Interviewer: The target is a bacterial type II toxin-antitoxin system toxin of the RelE/ParE family.

Target sequence: MRGYGKGWRRSPKAKRYRLAKSSPPCEKRMAYEVRLAKRAIRDLSHIYETINAESSQAAALWFRGLEAAIFSLETHPERCAMTPERSNVRHLLYGNKPHIYRVLFTVDEERRVVSVAQIRHGARHPIHP

Starting minibinder: MNKFIKIMKAYFPGMPRSDLERLYELLESGKTKEFEEMARKKLSERSFRFFVDIMYDLFERSQ

Modelled complex:
Amino acid sequence: MRGYGKGWRRSPKAKRYRLAKSSPPCEKRMAYEVRLAKRAIRDLSHIYETINAESSQAAALWFRGLEAAIFSLETHPERCAMTPERSNVRHLLYGNKPHIYRVLFTVDEERRVVSVAQIRHGARHPIHP
Amino acid sequence: MNKFIKIMKAYFPGMPRSDLERLYELLESGKTKEFEEMARKKLSERSFRFFVDIMYDLFERSQ
Repeated sequence: MRGYGKGWRRSPKAKRYRLAKSSPPCEKRMAYEVRLAKRAIRDLSHIYETINAESSQAAALWFRGLEAAIFSLETHPERCAMTPERSNVRHLLYGNKPHIYRVLFTVDEERRVVSVAQIRHGARHPIHP
Repeated sequence: MNKFIKIMKAYFPGMPRSDLERLYELLESGKTKEFEEMARKKLSERSFRFFVDIMYDLFERSQ
């Protein structure tokens, strides 16, 4: 049953009911839908297992911060630099040493979707040729 | 079960242990509809998506 599109979000026609309904934070159509690929979900699960084995409550809070950082890509995902090796892939760094992670994602401007492809241990920044 | 409860505590900090254990029992027994309904009551849609995806992945790998 999951995976049904929310048809309610796609009004067939632009109907101008009320002006004050729109939220100011979305005035530039900056809200992208952030989606996680299966690989990224598995990466998150693995990160949680690794961090949780070392620390309990602090690790959980750190992980929730990672979630928040990922969802910040709903706005201005272009603020994140493209990787040196692939011009269509951007990355967001999260964490602090020794637990720095790179969130690798792409942006589909037409559909306004941010697709998170992987989350890698980020001490290894992309290496340019 | 311990790693599931720890994750659940991060997502449901005020939930009693018995409720966390009930939530895990729903997942373990394959009652995914009830599991998601219970989780959704307390989480934003974004946190819900993360929680469910992580719990399903972790549970499948622990089989």

All structures and outcomes here are computed predictions, not measurements.

What happens on changing binder glutamate 36 to aspartate and tyrosine 56 to tryptophan?

Designer: Neither original residue steadily touches the target. The design ranks worse than the start, which remains the working design. It has no reliable pose, and the contacts don't explain why.

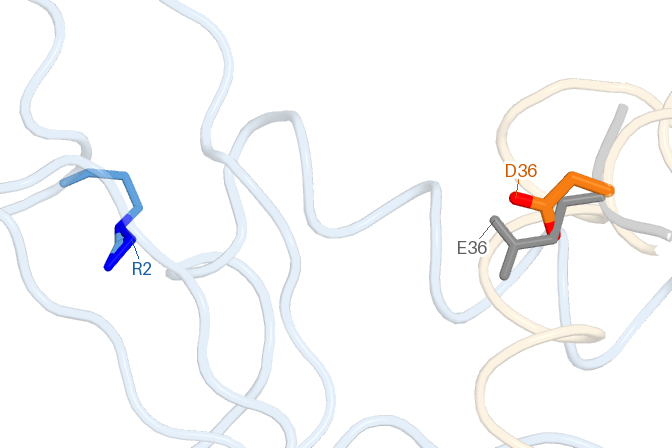
Glutamate 36 to aspartate near target Arg2, with the old side chain gray, the new orange and the target blue. Throughout, dashed lines are the polar contacts of just the one model drawn; a bond that most other predictions lack is treated as absent in the text.

Interviewer: What about lysine 3 to phenylalanine, tyrosine 11 to aspartate and glutamate 36 to aspartate?

Designer: Lys3 forms a salt bridge with target Glu49, Tyr11 rests against target Glu67, and Glu36 has no lasting contact. Predicted affinity decreases sharply, leaving the pose uncertain. Repulsion between Asp11 and Glu67 may contribute.

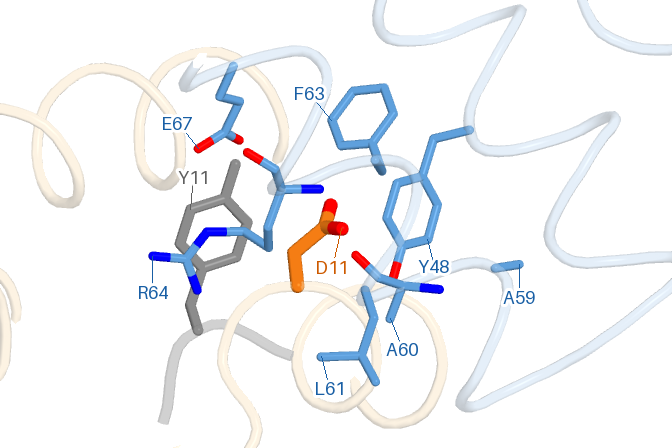
Tyrosine 11 to aspartate, overlaid on the earlier pose near target Arg64 and Glu67.

Interviewer: And lysine 6 to tyrosine with phenylalanine 50 to asparagine?

Designer: Lys6 touches target Asn52, while Phe50 nestles among target Leu36, Leu44, Glu67, Ile70 and Phe71. Predicted binding is weaker, with no dependable placement. Small, polar asparagine probably suits that largely hydrophobic patch poorly, though either change could matter.

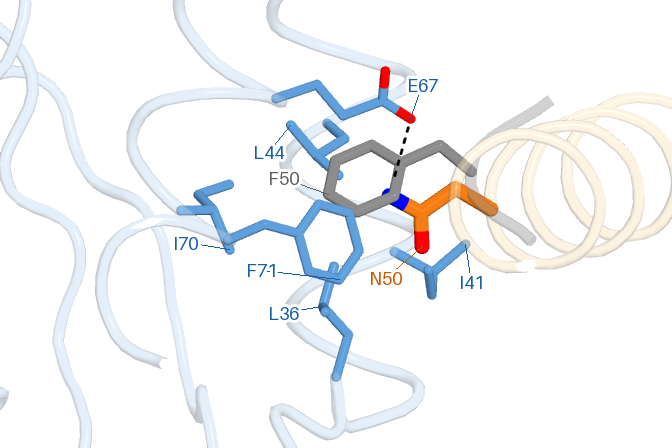
Phenylalanine 50 to asparagine among target Leu36, Leu44, Ile70 and Phe71.

Interviewer: Tyrosine 11 to histidine and arginine 46 to methionine?

Designer: Tyr11 meets target Glu67, and Arg46 lies against target Phe71 and pairs with Glu74. This ranks far worse, and its pose is unresolved. Methionine cannot keep the salt bridge and histidine offers less surface than tyrosine, so both may cost something.

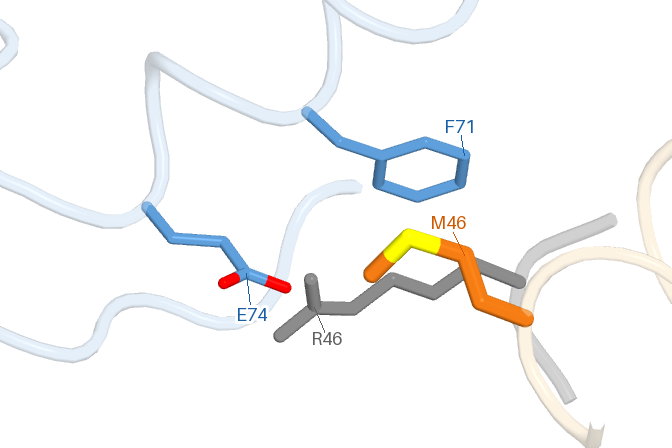
Arginine 46 to methionine, overlaid on the earlier pose beside target Phe71 and Glu74.

Interviewer: How does aspartate 53 to tryptophan fare?

Designer: Asp53, on binder helix 4, touches target Ile41. Predicted affinity increases, making this the working design. Trp53 reaches target Leu36 as well as Ile41, the pose shifts, and binder Arg46 loses its salt bridge. Removing a charge from beside hydrophobic residues plausibly helps.

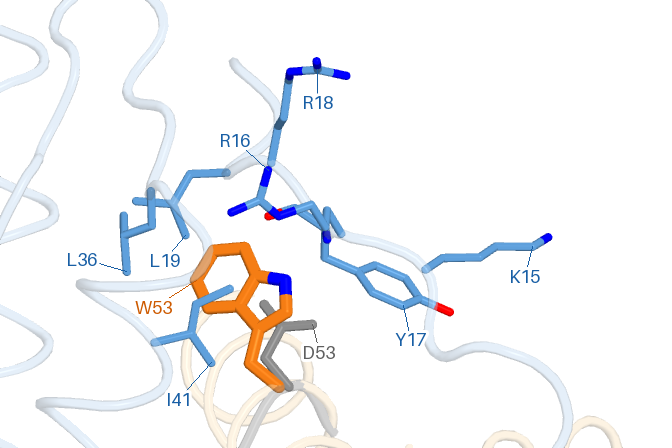
Aspartate 53 to tryptophan near target Leu36 and Ile41, with the old binder overlaid on the new pose.

Interviewer: And aspartate 57 to glutamate?

Designer: Asp57 contacts target Ile41 and Arg42 and hydrogen-bonds to Ser45. The predicted effect is strongly negative, and no trustworthy pose emerges. Since the charge is unchanged, the extra carbon probably spoils a close polar fit.

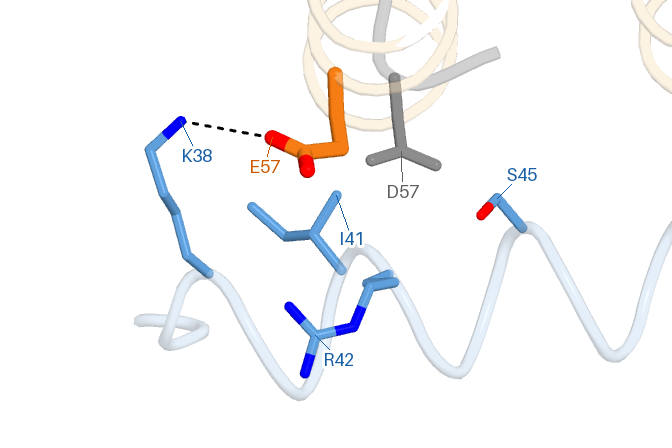
Aspartate 57 to glutamate beside target Ile41, Arg42 and Ser45.

Interviewer: Glutamate 60 to histidine with arginine 61 to glutamate?

Designer: Glu60 has no steady partner. Arg61 lies against target Arg42 despite their like charges, hydrogen-bonds to His46 and pairs with Glu49. Predicted affinity is much lower, with placement uncertain. Repulsion from Glu49 may outweigh any attraction to Arg42.

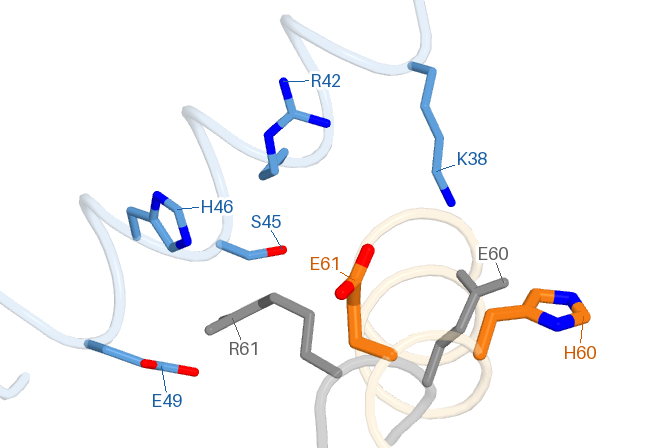
Glutamate 60 to histidine and arginine 61 to glutamate near target Arg42, His46 and Glu49.

Interviewer: What about phenylalanine 50 to lysine?

Designer: Phe50 currently sits among target Leu36, Leu44, Glu67 and Ile70. Predicted binding is far weaker, without a reliable pose. Lysine likely sacrifices aromatic packing and brings charge into a greasy patch.

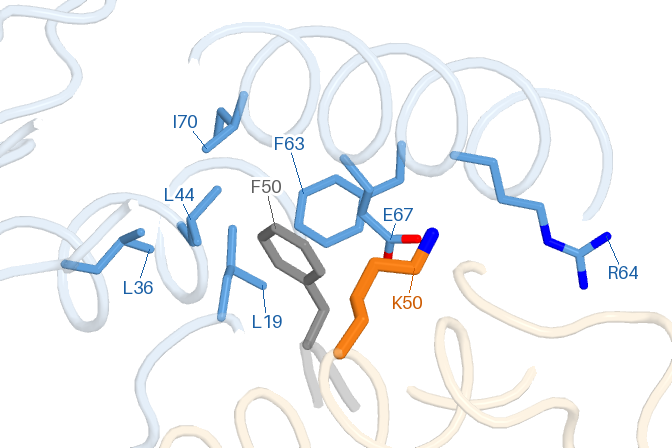
Phenylalanine 50 to lysine, overlaid on the earlier pose among target Leu36, Leu44 and Ile70.

Interviewer: Lysine 6 to alanine and glutamate 60 to isoleucine?

Designer: Lys6 only grazes target Tyr48 and Asn52, and Glu60 lacks a steady contact. The design ranks far worse and cannot be placed confidently. Such sparse contacts don't explain the drop.

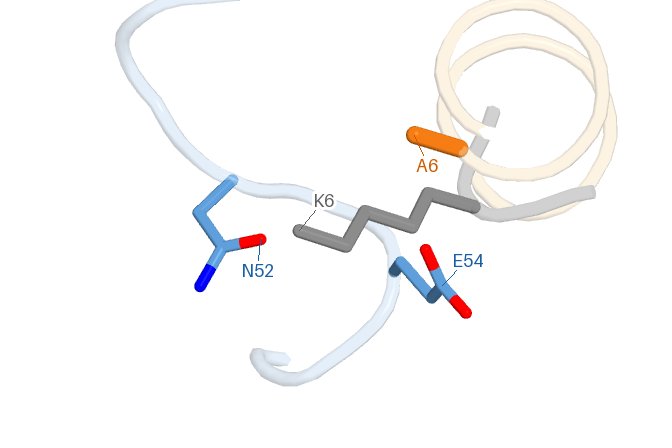
Lysine 6 to alanine near target Asn52 and Glu54.

Interviewer: And isoleucine 7 to glutamine with alanine 10 to lysine?

Designer: On binder helix 1, Ile7 leans on target Tyr48, and Ala10 makes a backbone hydrogen bond to target Arg64. Predicted affinity decreases steeply, and the pose is unclear. Glutamine may cover Tyr48 poorly, and lysine may repel Arg64.

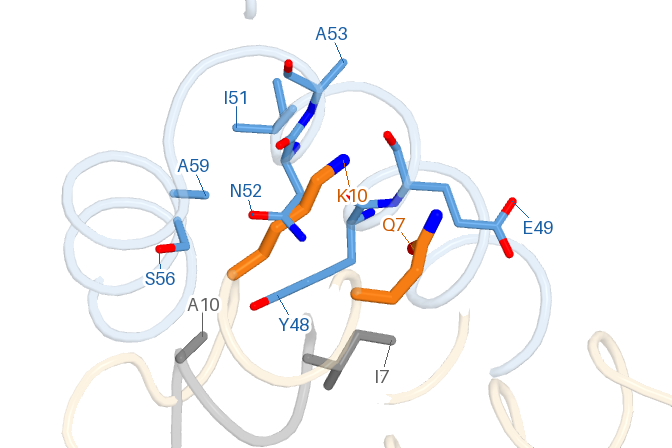
Isoleucine 7 to glutamine and alanine 10 to lysine, overlaid on the earlier pose near target Tyr48 and Ala53.

Interviewer: What of threonine 32 to asparagine and arginine 46 to histidine?

Designer: Thr32 has no steady contact, while Arg46 now touches target Glu67, Ala68 and Phe71. The predicted effect is positive, and both changes enter the working design. Asn32 gains no partner, but His46 keeps Phe71 and hydrogen-bonds to target Glu74. The pose shifts, with binder Arg49 bonding to the backbone of target Val34 and binder Ala10 losing its hydrogen bond. Histidine may seat the helix better, though its effect isn't isolated.

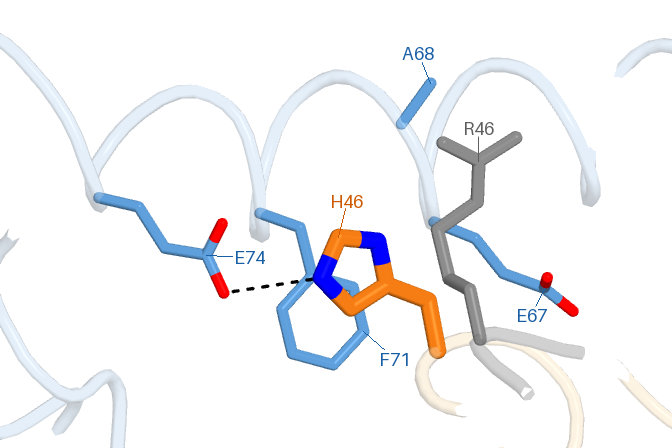
Arginine 46 to histidine beside target Glu67, Phe71 and Glu74.

Interviewer: Histidine 46 to lysine with tryptophan 53 to aspartate?

Designer: His46 engages target Phe71 and Glu74, and Trp53 covers target Leu36, Ile41 and Phe71. Predicted binding is much weaker. Lys46 keeps Phe71 and forms a salt bridge with Glu74, but Asp53 touches only Ile41. The acid's return to a hydrophobic surface is a plausible cost.

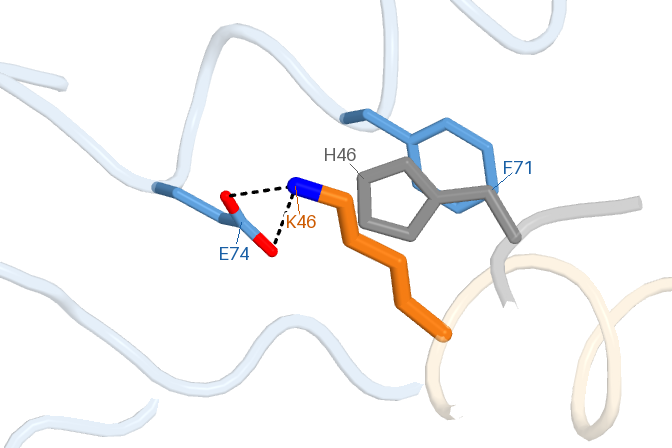
Histidine 46 to lysine beside target Phe71 and Glu74.

Interviewer: And histidine 46 to arginine with tryptophan 53 to aspartate?

Designer: Starting from those same contacts, this ranks far worse than the working design. Arg46 pairs with target Glu74, and Asp53 again reaches only target Ile41. A salt bridge apparently cannot offset what these paired changes give up.

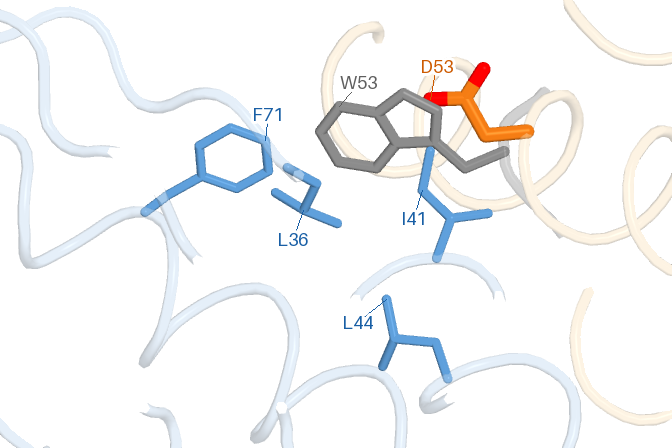
Tryptophan 53 to aspartate near target Leu36, Ile41 and Phe71.

Interviewer: How about alanine 10 to phenylalanine, tryptophan 53 to alanine and isoleucine 54 to leucine?

Designer: Ala10 just brushes target Tyr48, Trp53 covers target Leu36, Ile41 and Phe71, and Ile54 meets target Leu44, Ser45, Tyr48 and Phe63. Predicted affinity is higher, so the working design takes all three. Phe10 spreads across target Tyr48, Ala53, Ala60, Phe63 and Arg64, with a backbone hydrogen bond to Arg64. Binder Leu54 keeps isoleucine's partners, and binder Ala53 retains only Ile41. The new ring may more than repay the lost tryptophan packing, while position 53 stays uncharged, but the changes aren't separated.

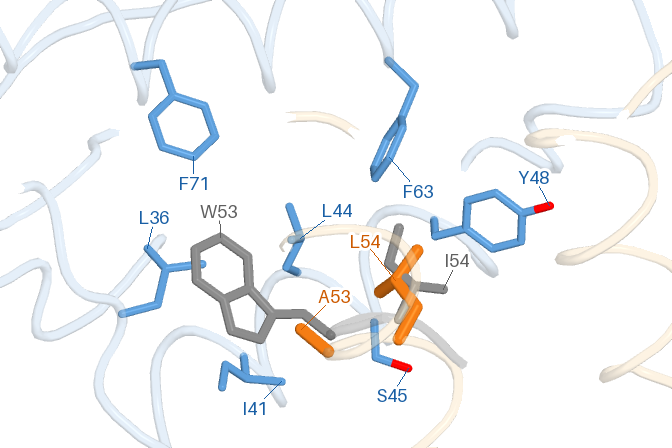
Isoleucine 54 to leucine and tryptophan 53 to alanine near target Ile41, Leu44, Tyr48 and Phe63.

Interviewer: Isoleucine 7 to leucine and phenylalanine 59 to isoleucine?

Designer: Ile7 rests on target Tyr48, and Phe59 has no steady contact. Predicted affinity is about the same, so the working design stays. Leu7 still meets Tyr48, suggesting that a similar hydrophobic side chain serves.

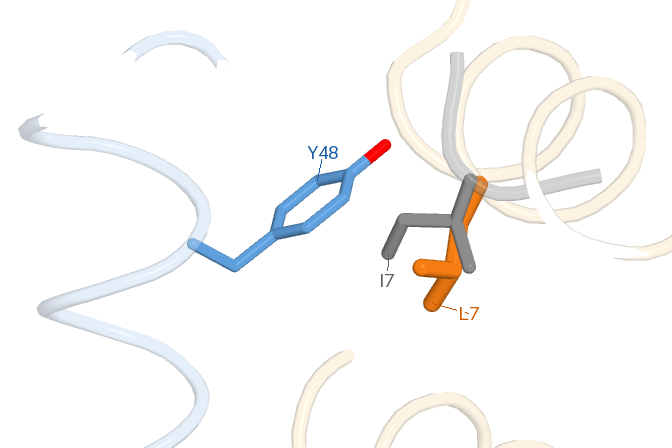
Isoleucine 7 to leucine beside target Tyr48.

Interviewer: What about histidine 46 to arginine with alanine 53 to aspartate?

Designer: His46 contacts target Phe71 and Glu74, and binder Ala53 touches target Ile41. The predicted effect is strongly negative. Both positions keep their partners, with Arg46 forming a salt bridge, but binder Leu54 loses target Tyr48 and Phe63, and binder Asp57 loses its bridge to target Arg42. With no tryptophan to lose here, the acid itself looks suspect, though arginine may contribute.

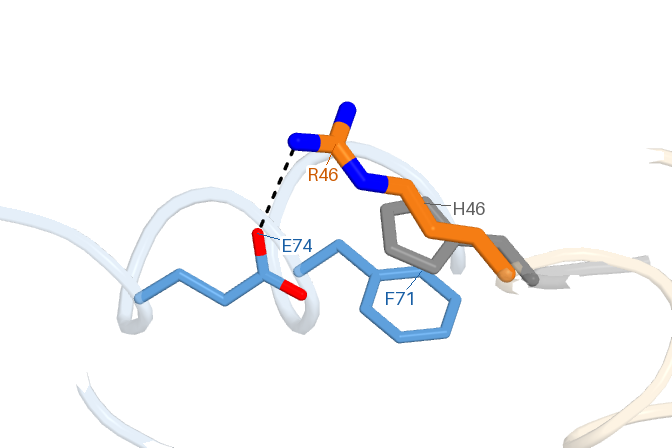
Histidine 46 to arginine beside target Phe71 and Glu74.

Interviewer: Phenylalanine 50 to aspartate and leucine 58 to glutamine?

Designer: Phe50 contacts target Leu36, Leu44, Glu67, Ile70 and Phe71, while Leu58 skims target Glu49. Predicted affinity decreases greatly, leaving no credible pose. Aspartate probably forfeits hydrophobic packing and repels Glu67.

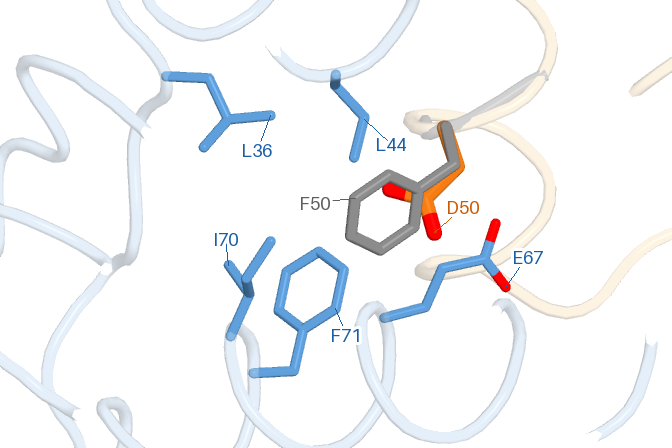
Phenylalanine 50 to aspartate, overlaid on the earlier pose among target Leu44, Glu67 and Ile70.

Interviewer: And lysine 6 to histidine with aspartate 57 to asparagine?

Designer: Lys6 pairs with target Glu54 and has a backbone hydrogen bond to Tyr48. Asp57 touches target Ile41, pairs with Arg42 and hydrogen-bonds to Ser45. Predicted binding is far weaker. His6 keeps both neighbours without the salt bridge, and Asn57 retains only Ile41. The lost charge pairs likely matter.

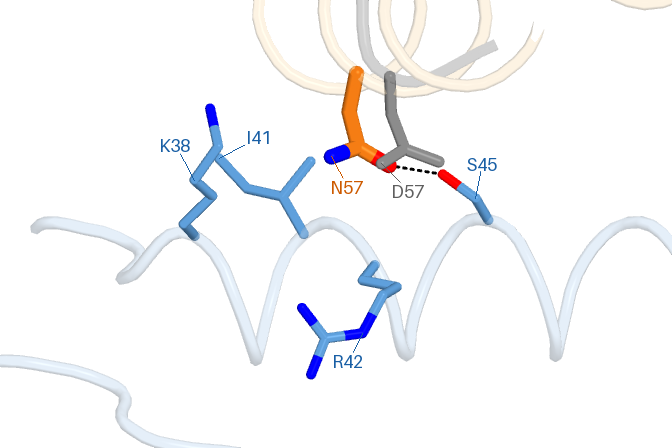
Aspartate 57 to asparagine near target Ile41, Arg42 and Ser45.

Interviewer: Which design ranks best overall?

Designer: The one carrying Phe10, Asn32, His46, Ala53 and Leu54. It ranks far better than the start, with a confidently predicted interface.

Its sequence: MNKFIKIMKFYFPGMPRSDLERLYELLESGKNKEFEEMARKKLSEHSFRFFVALMYDLFERSQ

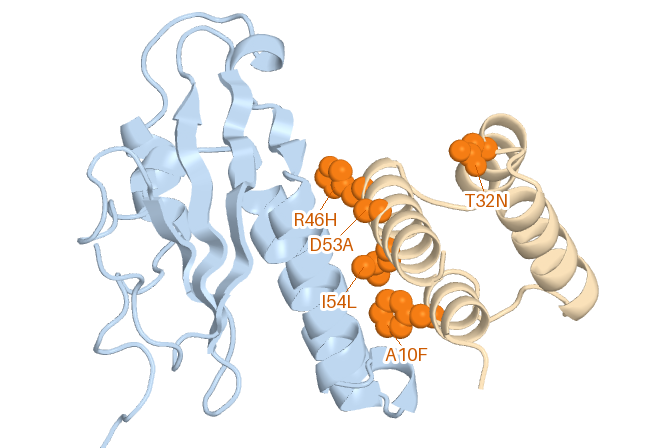
The final complex, with the target pale blue, the binder pale orange and side chains differing from the start as orange spheres.

Interviewer: What does this target want from a binder?

Designer: The predictions favor a hydrophobic centre built from binder helices 1 and 4. Aromatic Phe50 covers the patch around target Leu44 and Ile70, while Phe10 and aliphatic Leu54 meet target Tyr48 and Phe63. Binder position 7 accepts isoleucine or leucine, and position 53 favors an uncharged, nonpolar side chain against target Ile41.

Around that centre, they favor closely matched polar partners, especially Asp57 against target Arg42 and Ser45. Binder Lys6, Tyr11, His46 and Arg61 engage target Glu54, Glu67, Glu74 and Glu49 respectively, although none is changed alone. The predictions argue against polar or charged residues at binder position 50, aspartate at 53 and lengthening Asp57. Less certainly, they also disfavor neutralizing Asp57 or putting acids at 11 and 61, which face target glutamates.